# Editing an antibody against a Eubacterium Se/S carrier-like protein

Our starting design was an antibody Fv, modelled with its light-chain loops and heavy-chain CDR-H3 resting against a putative Se/S carrier protein-like domain-containing protein from Eubacterium. Every structure and binding effect here came from computational prediction, not from a laboratory test.

The target: MKEQDYYLLTFANTHAAMMAEGILKGLFEITIIPTLREISAGCGISIAIKALDIENVLKQLKTAKFDEALMDTYAVHHRDGKICPEPVCSK

The starting design: VH: QVQLQESGPGLVKPSETLSLTCTVSGGSINNPVDAWTWIRQSPGKGLEWIGHIYSSGSTNYNPSLKSRLTISIDTSKTQFSLKLSSVTAADTAIYYCVRNDKENNIDIWGQGTMVTVSS VL: DIQMTQSPSSLSASVGDRVTITCQASQDVNDYVNWYQQKPGKAPKLLIYDATNLQTGVPSRFSGSGSGTDFTFTISSLQPEDIATYFCQHDYMQIWAFGGGTKVEIK

Predicted complex (target, then binder):
Amino acid sequence: MKEQDYYLLTFANTHAAMMAEGILKGLFEITIIPTLREISAGCGISIAIKALDIENVLKQLKTAKFDEALMDTYAVHHRDGKICPEPVCSK
Amino acid sequence: QVQLQESGPGLVKPSETLSLTCTVSGGSINNPVDAWTWIRQSPGKGLEWIGHIYSSGSTNYNPSLKSRLTISIDTSKTQFSLKLSSVTAADTAIYYCVRNDKENNIDIWGQGTMVTVSS
Amino acid sequence: DIQMTQSPSSLSASVGDRVTITCQASQDVNDYVNWYQQKPGKAPKLLIYDATNLQTGVPSRFSGSGSGTDFTFTISSLQPEDIATYFCQHDYMQIWAFGGGTKVEIK
């Protein structure tokens, strides 16, 4: 039950994931990780985002005209030694 | 007031490299979300997006031109540039440089410069 | 590689007429379609962004609608100063393409 220090961007397909990486790389500190097993997504890779950066990351994706229908956002929390991803309303 | 001005040769021989510079005055080139864009216009093809660059150096190119295209930015000179290799008559056009302010949905266009590809 | 098919290529109308121009994207571009006006000898000017949003300083007789693949630009009451070529353009996922343009003339 501690840190919710990051967010996870998940994607409907690999092309969307690669496009999002290209938009964000060099502007923000991002980490590419396997999609958490607790999350059902079409793409097995996800982008981890620092909590301090999430607002600006989402703004950058919108400015780049990224298709938000191809992406979901999760706030990741750690509770009782478990990882608990919680959907953020993005639509 | 931000102003953009295209400069470079107006005549380029076939197979050579077209090279243009856009000089930005009255403002900075440092906002990371602004796209510094090249667009051309010809009687046969109308308006065509060439590509753009961000202050980070990140680029997006028109897939049809990508193999011949380099866009560069020099933030210290407040300039960005276009190189298009192996030109043909199909590359004859008016070339515009454009600042696309994606945050406010505003763009600022240069006056355009005519480039003719001819032997 | 998303193509924008714009129609008609030209039209002639009287002052006060309602003018409608359409664009079709070859795939879903969400609402990321913009509309430009270009007068002879001038650079294009943005009128409508993201399908429906009127740019600051643009007269309210201009409007846009649509989403997905089908987009419409309307001049509710054509004025003499609206003689221009109009272009649709998508910027979906940072890649741009323009429609072929519509030349609008006063009859």
């Amino acid at each position: 039950m501690k840190e919710q220090d990051y967010y996870l961007l998940t994607f409907a397909n690999t092309h969307a994931a690669m496009m999002a990486e290209g938009i964000l790389k060099g502007l923000f500190e991002i980490t590419i990780i396997p999609t958490l097993r607790e999350i059902s997504a079409g793409c097995g890779i996800s982008i981890a985002i620092k909590a301090l950066d999430i607002e600006n990351v989402l703004k950058q994706l919108k400015t780049a005209k990224f298709d938000e229908a191809l992406m979901d956002t999760y706030a990741v929390h750690h509770r009782d030694g478990k990882i608990c991803p919680e959907p953020v309303c993005s639509k | 007031q931000v102003q953009l001005q295209e400069s470079g040769p107006g005549l380029v021989k076939p197979s050579e490299t077209l090279s243009l510079t856009c000089t930005v005055s009255g403002g900075s080139i440092n906002n990371p979300v602004d796209a510094w864009t090249w667009i051309r216009q010809s009687p046969g093809k109308g308006l065509e997006w060439i590509g753009h660059i961000y202050s980070s150096g990140s680029t997006n190119y028109n897939p049809s031109l990508k193999s011949r295209l380099t866009i560069s930015i020099d933030t210290s000179k407040t300039q960005f540039s276009l190189k298009l290799s192996s030109v043909t008559a199909a590359d004859t056009a008016i070339y515009y440089c454009v600042r696309n302010d994606k945050e406010n949905n505003i763009d600022i266009w240069g006056q355009g410069t005519m480039v003719t590809v001819s032997s | 590689d998303i193509q924008m098919t714009q129609s008609p290529s030209s039209l002639s109308a009287s002052v006060g007429d309602r003018v409608t121009i359409t664009c079709q994207a070859s795939q879903d571009v969400n609402d990321y379609v913009n509309w430009y006006q270009q007068k002879p000898g001038k650079a294009p000017k943005l009128l409508i962004y993201d399908a429906t949003n009127l740019q600051t300083g643009v007269p309210s007789r201009f409007s846009g609608s649509g989403s997905g693949t089908d987009f419409t630009f309307t001049i509710s009451s054509l004025q003499p100063e609206d003689i221009a070529t109009y272009f649709c353009q998508h910027d979906y996922m940072q890649i741009w393409a323009f429609g072929g343009g519509t030349k609008v003339e006063i009859k």

Antibody residues are marked HC (heavy chain) or LC (light chain) and numbered sequentially along each chain; unmarked residues are the target's.

Picture a helix ending at Ala64, followed by a loop carrying Lys65, Phe66 and Asp67. LC Tyr32, LC Asp50 and LC Asp91 surrounded Lys65, with HC Asn105 hydrogen-bonding to it. In CDR-L3, LC Tyr92 met Asp67, while LC Met93 and LC Gln94 paired backbone to backbone with Lys65 and Ala64 and reached Met19 and Ile23 on another helix. Each round was compared with the incumbent, the best design so far.

## 1. HC Glu103→Tyr and LC Asp50→Glu

These two acids formed salt bridges with Lys59 and Lys65, respectively. With both edited, predicted affinity fell. The glutamate still bridged to Lys65, while the tyrosine lay against Lys59 and Thr63. Losing a charge pair may have hurt, but the edits could not be separated.

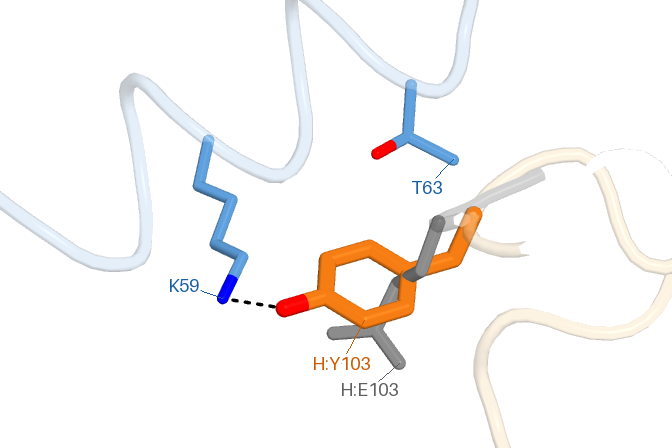
HC Glu103→Tyr beside Lys59 and Thr63, with the old side chain gray, the new one orange and target residues blue. Only one of the repeated predictions is pictured each time, with dashes for its possible hydrogen bonds; the text counts only contacts that most of the models share.

## 2. HC Ser58→Lys and LC Tyr32→Lys

HC Ser58, in CDR-H2, grazed Gly22. LC Tyr32, in CDR-L1, lay against Lys65 and hydrogen-bonded to the Phe66 backbone. Predicted affinity fell sharply, and no reliable pose emerged. Both new charges were plausibly unwelcome near the target's lysines.

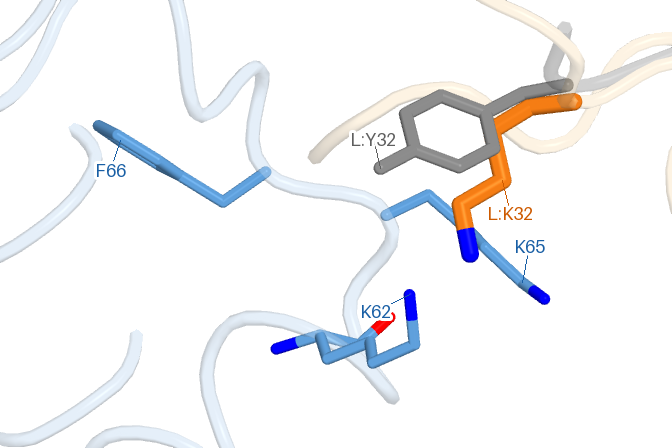
LC Tyr32→Lys, overlaid on the incumbent's pose near Lys62, Lys65 and Phe66.

## 3. LC Gln94→Trp

The glutamine nestled against Ile23 and Ala64, sharing a backbone hydrogen bond with the latter. Tryptophan brought a steep fall in predicted affinity and left the pose uncertain. Its rigid rings were probably too bulky for the space between the helices.

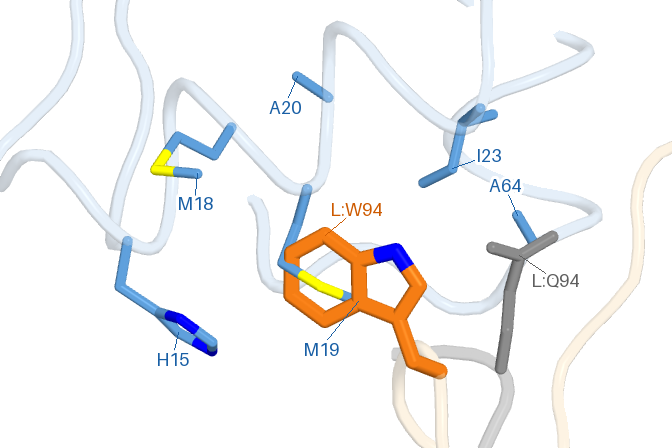
LC Gln94→Trp, overlaid on the incumbent's pose among Met19, Ile23 and Ala64.

## 4. LC Gln94→Ile

Now the same glutamine, beside Ile23 and Ala64, gave way to a branched hydrophobe. Predicted affinity fell. Isoleucine kept those contacts; elsewhere, HC Ser58 gained a hydrogen bond to the Lys25 backbone and LC Tyr32 lost its bond to Phe66. Perhaps branching nudged the fit.

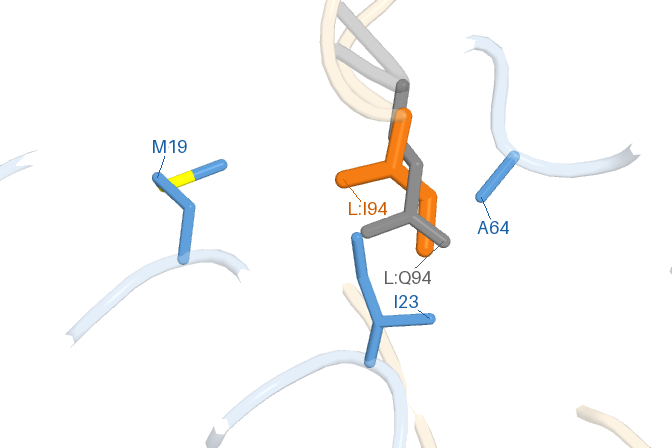
LC Gln94→Ile beside Met19, Ile23 and Ala64.

## 5. HC Ile29→Met

This CDR-H1 residue had no lasting contact with the target. Predicted affinity held about level. Methionine made no steady contact either, which likely explained the indifference, and the edit was not kept.

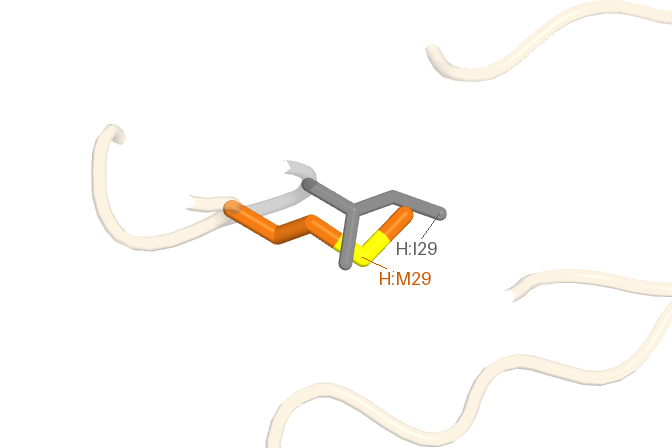
HC Ile29→Met, with no target residue close enough to draw.

## 6. HC Glu103→Lys and LC Tyr92→Phe

One edit reversed the charge paired with Lys59; the other removed the hydroxyl from a tyrosine that touched and hydrogen-bonded to Asp67. Down went predicted affinity, a long way, with no trustworthy pose. Repulsion, the missing hydroxyl or both could have been responsible.

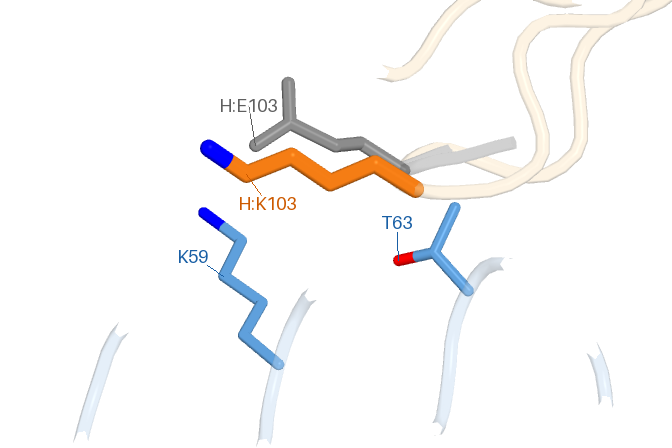
HC Glu103→Lys, overlaid on the incumbent's pose near Lys59 and Thr63.

## 7. LC Asp50→Trp

Here an aromatic replaced the CDR-L2 salt bridge to Lys65. Predicted affinity barely moved, so the starting design stayed. Tryptophan leaned on Lys62 and Lys65, and LC Asp91 formed a bridge to Lys65. These gains may have offset the losses, which included HC Glu103's hold on Lys59 and LC Gln94's backbone bond.

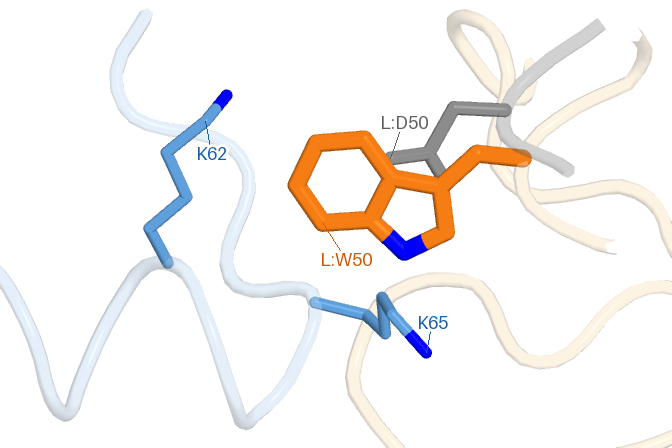
LC Asp50→Trp beside Lys62 and Lys65.

## 8. HC Lys102→Gln

This CDR-H3 lysine rested on Thr63. With glutamine, predicted affinity rose, giving us a new incumbent.

The new side chain only brushed Thr63 and Ala64. Elsewhere, LC Asp91 gained a salt bridge to Lys65, LC Gln94 reached Met19, and HC Val33 met Leu27. The Lys59 bridge and LC Gln94's backbone bond disappeared. Removing a positive charge beside Lys59, Lys62 and Lys65 was the likely benefit.

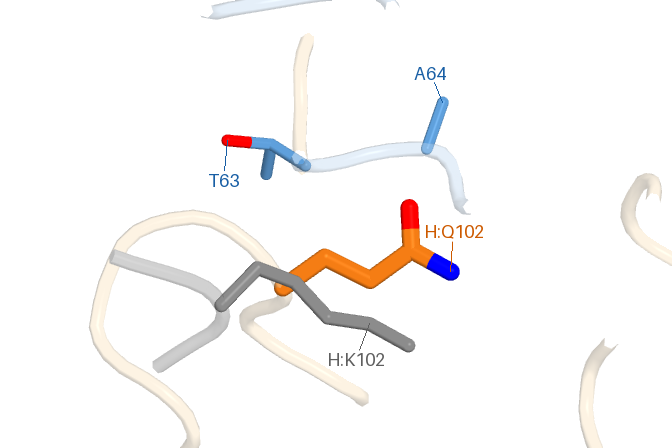
HC Lys102→Gln beside Thr63 and Ala64.

## 9. HC Ser58→Asn

The serine had only skimmed Gly22. Predicted affinity rose with this edit, and it was carried forward. Asparagine settled against Gly22 and hydrogen-bonded to its backbone. Glycine leaves its backbone accessible, and the longer amide apparently had the reach to use it.

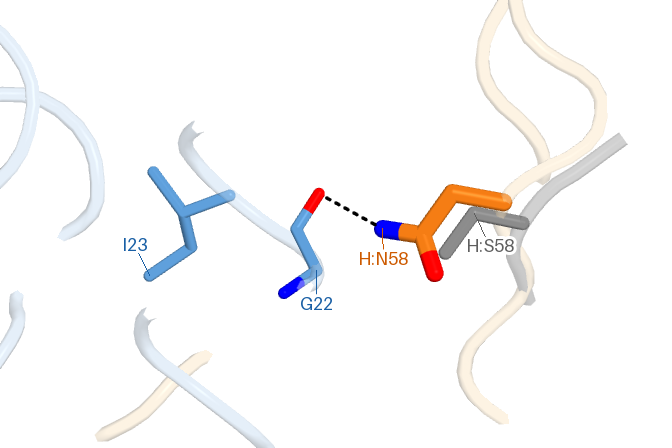
HC Ser58→Asn beside Gly22 and Ile23.

## 10. HC Asn60→Ser

Two places along CDR-H2, this asparagine lightly touched Met19. Shortening it made predicted affinity fall. Serine had no steady target contact, suggesting that even a glancing touch, or support for the loop, had been useful.

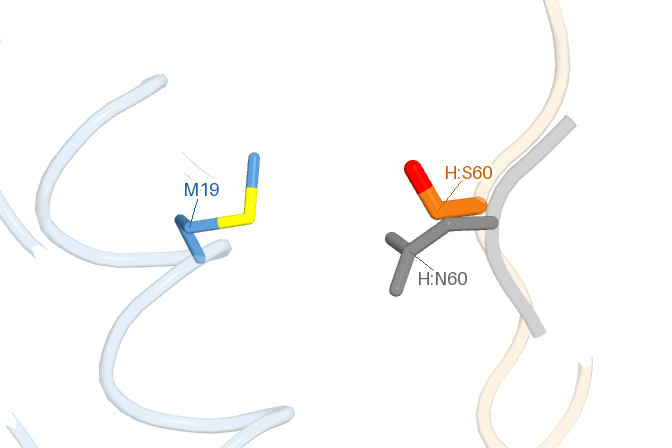
HC Asn60→Ser near Met19.

## 11. HC Asn58→His and LC Tyr92→Ala

These edits replaced the hydrogen-bond partners of Gly22 and Asp67, respectively. The result was a large fall in predicted affinity and no dependable pose. Alanine offered neither ring nor hydroxyl, and histidine may have fitted poorly; their shares were unknown.

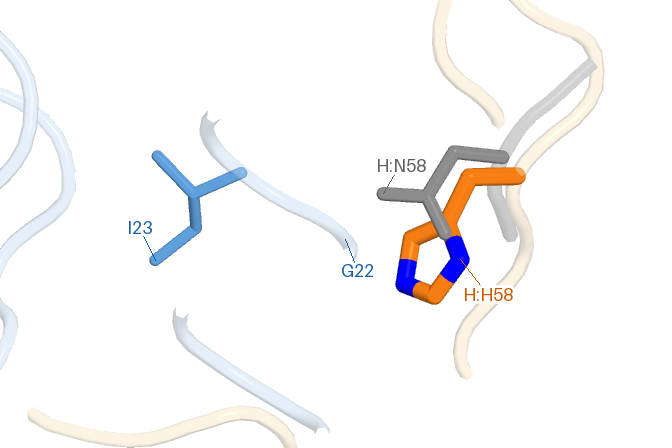
HC Asn58→His, overlaid on the incumbent's pose near Gly22 and Ile23.

## 12. HC Asn58→Ser and LC Tyr32→Glu

The first edit undid the amide at Gly22; the second replaced the ring against Lys65 and Phe66. Predicted affinity fell heavily. The antibody adopted a different pose, with neither new residue in steady contact. Serine had supported the original pose, so suspicion fell mainly on the glutamate, despite its seemingly suitable charge.

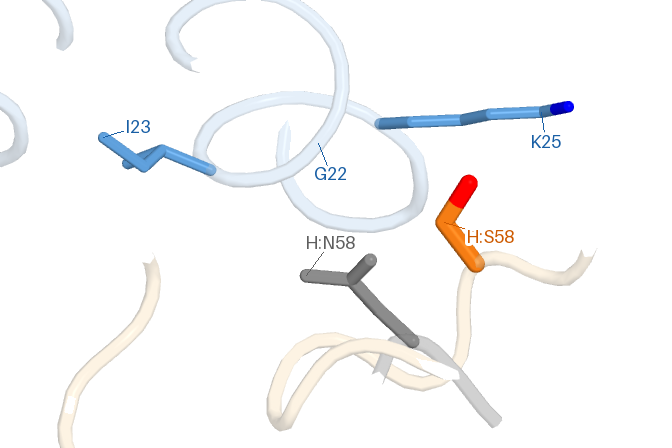
HC Asn58→Ser, shown with Gly22, Ile23 and Lys25.

## 13. HC Gln102→Ile

The glutamine sat lightly beside Thr63 and Ala64. Swapping it left predicted affinity essentially unchanged, and it stayed. Isoleucine pressed more closely on both residues, so shedding lysine's charge had probably mattered more than snug packing.

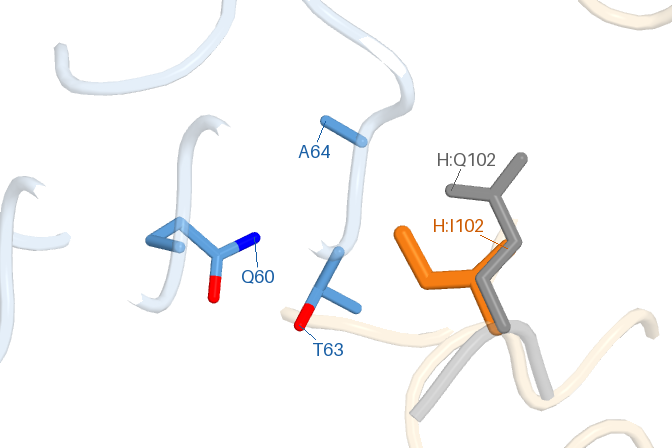
HC Gln102→Ile beside Gln60, Thr63 and Ala64.

## 14. LC Tyr92→Leu

This time the tyrosine touching and hydrogen-bonding to Asp67 was edited alone. Predicted affinity fell drastically, and no convincing pose remained. Leucine cannot hydrogen-bond to a carboxylate. All three replacements here lacked the hydroxyl, which pointed to its importance without ruling out a role for the ring.

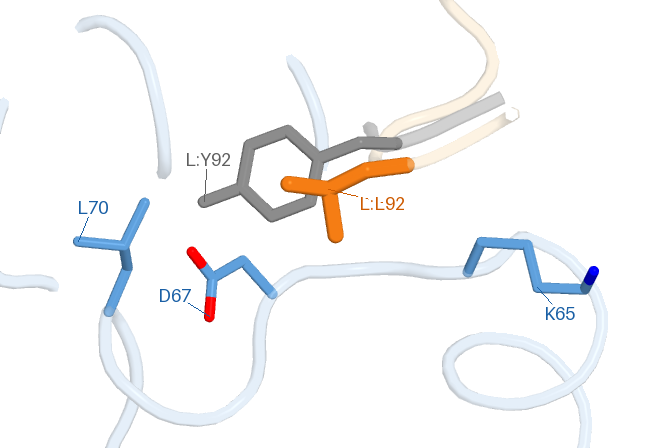
LC Tyr92→Leu, overlaid on the incumbent's pose near Lys65, Asp67 and Leu70.

## 15. HC Tyr54→Phe and LC Tyr32→Trp

HC Tyr54, in CDR-H2, had no steady target contact; LC Tyr32 touched Lys65 and bonded to the Phe66 backbone. Predicted affinity rose, and both edits joined the incumbent.

Tryptophan spread across Lys65, Phe66 and Asp67, while phenylalanine made no lasting contact. LC Met93 also reached Leu70, although LC Asn30 lost a hydrogen bond to Asp67. Broader aromatic coverage was a plausible explanation, but neither edit was tried alone.

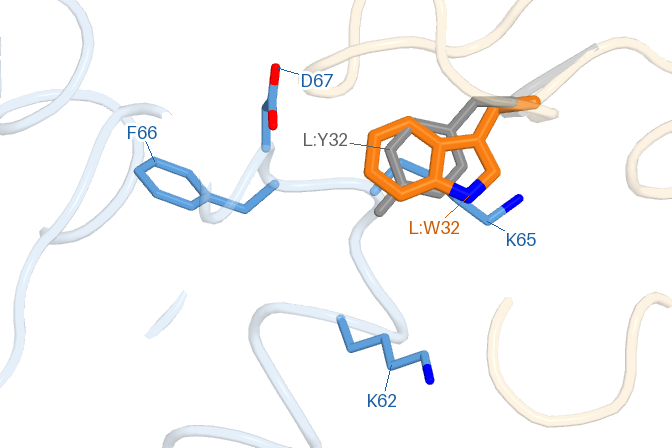
LC Tyr32→Trp beside Lys62, Lys65, Phe66 and Asp67.

## 16. LC Gln94→Asp

By now this glutamine touched Met19, Ile23 and Ala64. With aspartate came a deep fall in predicted affinity. It touched only Ala64, regaining the backbone bond there. HC Asn58 shifted from Gly22 to the Lys25 backbone and HC Pro32 lost Leu27, although the Lys59 bridge returned. A short, charged side chain probably suited this hydrophobic patch poorly.

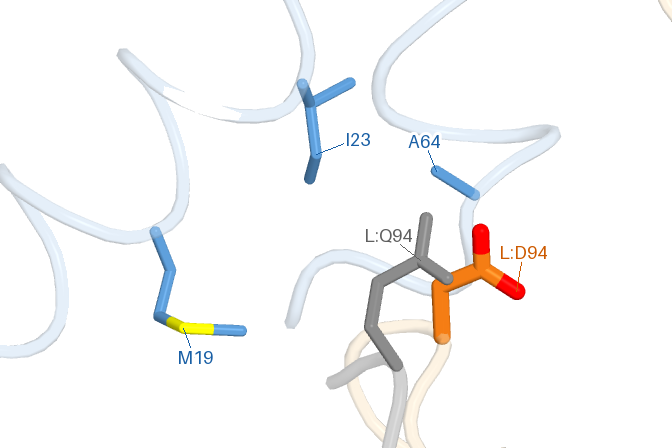
LC Gln94→Asp beside Met19, Ile23 and Ala64.

## What this target wants

The best design came from round 15, carrying HC Tyr54→Phe, HC Ser58→Asn, HC Lys102→Gln and LC Tyr32→Trp. Its predicted affinity was far above the start's, and its interface was confidently modelled.

The final design: VH: QVQLQESGPGLVKPSETLSLTCTVSGGSINNPVDAWTWIRQSPGKGLEWIGHIFSSGNTNYNPSLKSRLTISIDTSKTQFSLKLSSVTAADTAIYYCVRNDQENNIDIWGQGTMVTVSS VL: DIQMTQSPSSLSASVGDRVTITCQASQDVNDWVNWYQQKPGKAPKLLIYDATNLQTGVPSRFSGSGSGTDFTFTISSLQPEDIATYFCQHDYMQIWAFGGGTKVEIK

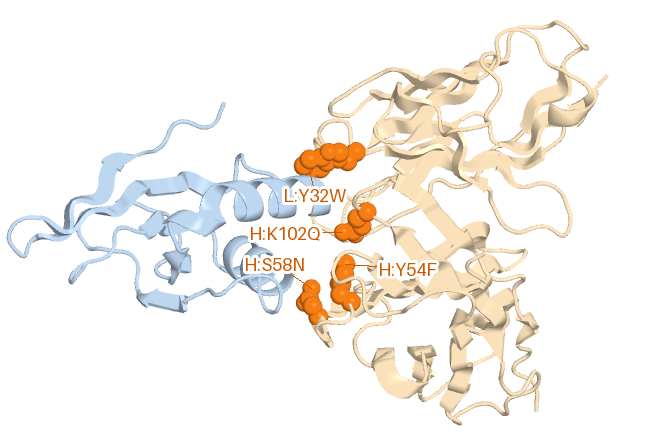
The final complex, with the target pale blue, the antibody pale orange and the changed side chains as orange spheres.

The predictions favored a firm grip on the Lys65–Asp67 loop: a broad aromatic at LC 32 and tyrosine at LC 92. LC Asp50 and LC Asp91 paired with Lys65, though tryptophan was tolerated at LC 50. LC Met93, never varied, spanned Met19, Phe66, Asp67 and Leu70, while HC Pro32 covered Leu27.

Along the helices, the predictions favored slender, neutral glutamine at LC 94, asparagine at HC 58 for the Gly22 backbone, asparagine at HC 60 and an uncharged residue at HC 102. They argued against bulk, branching or an acid at LC 94, a charge at LC 32, losing the tyrosine at LC 92, and placing lysines opposite the target's own.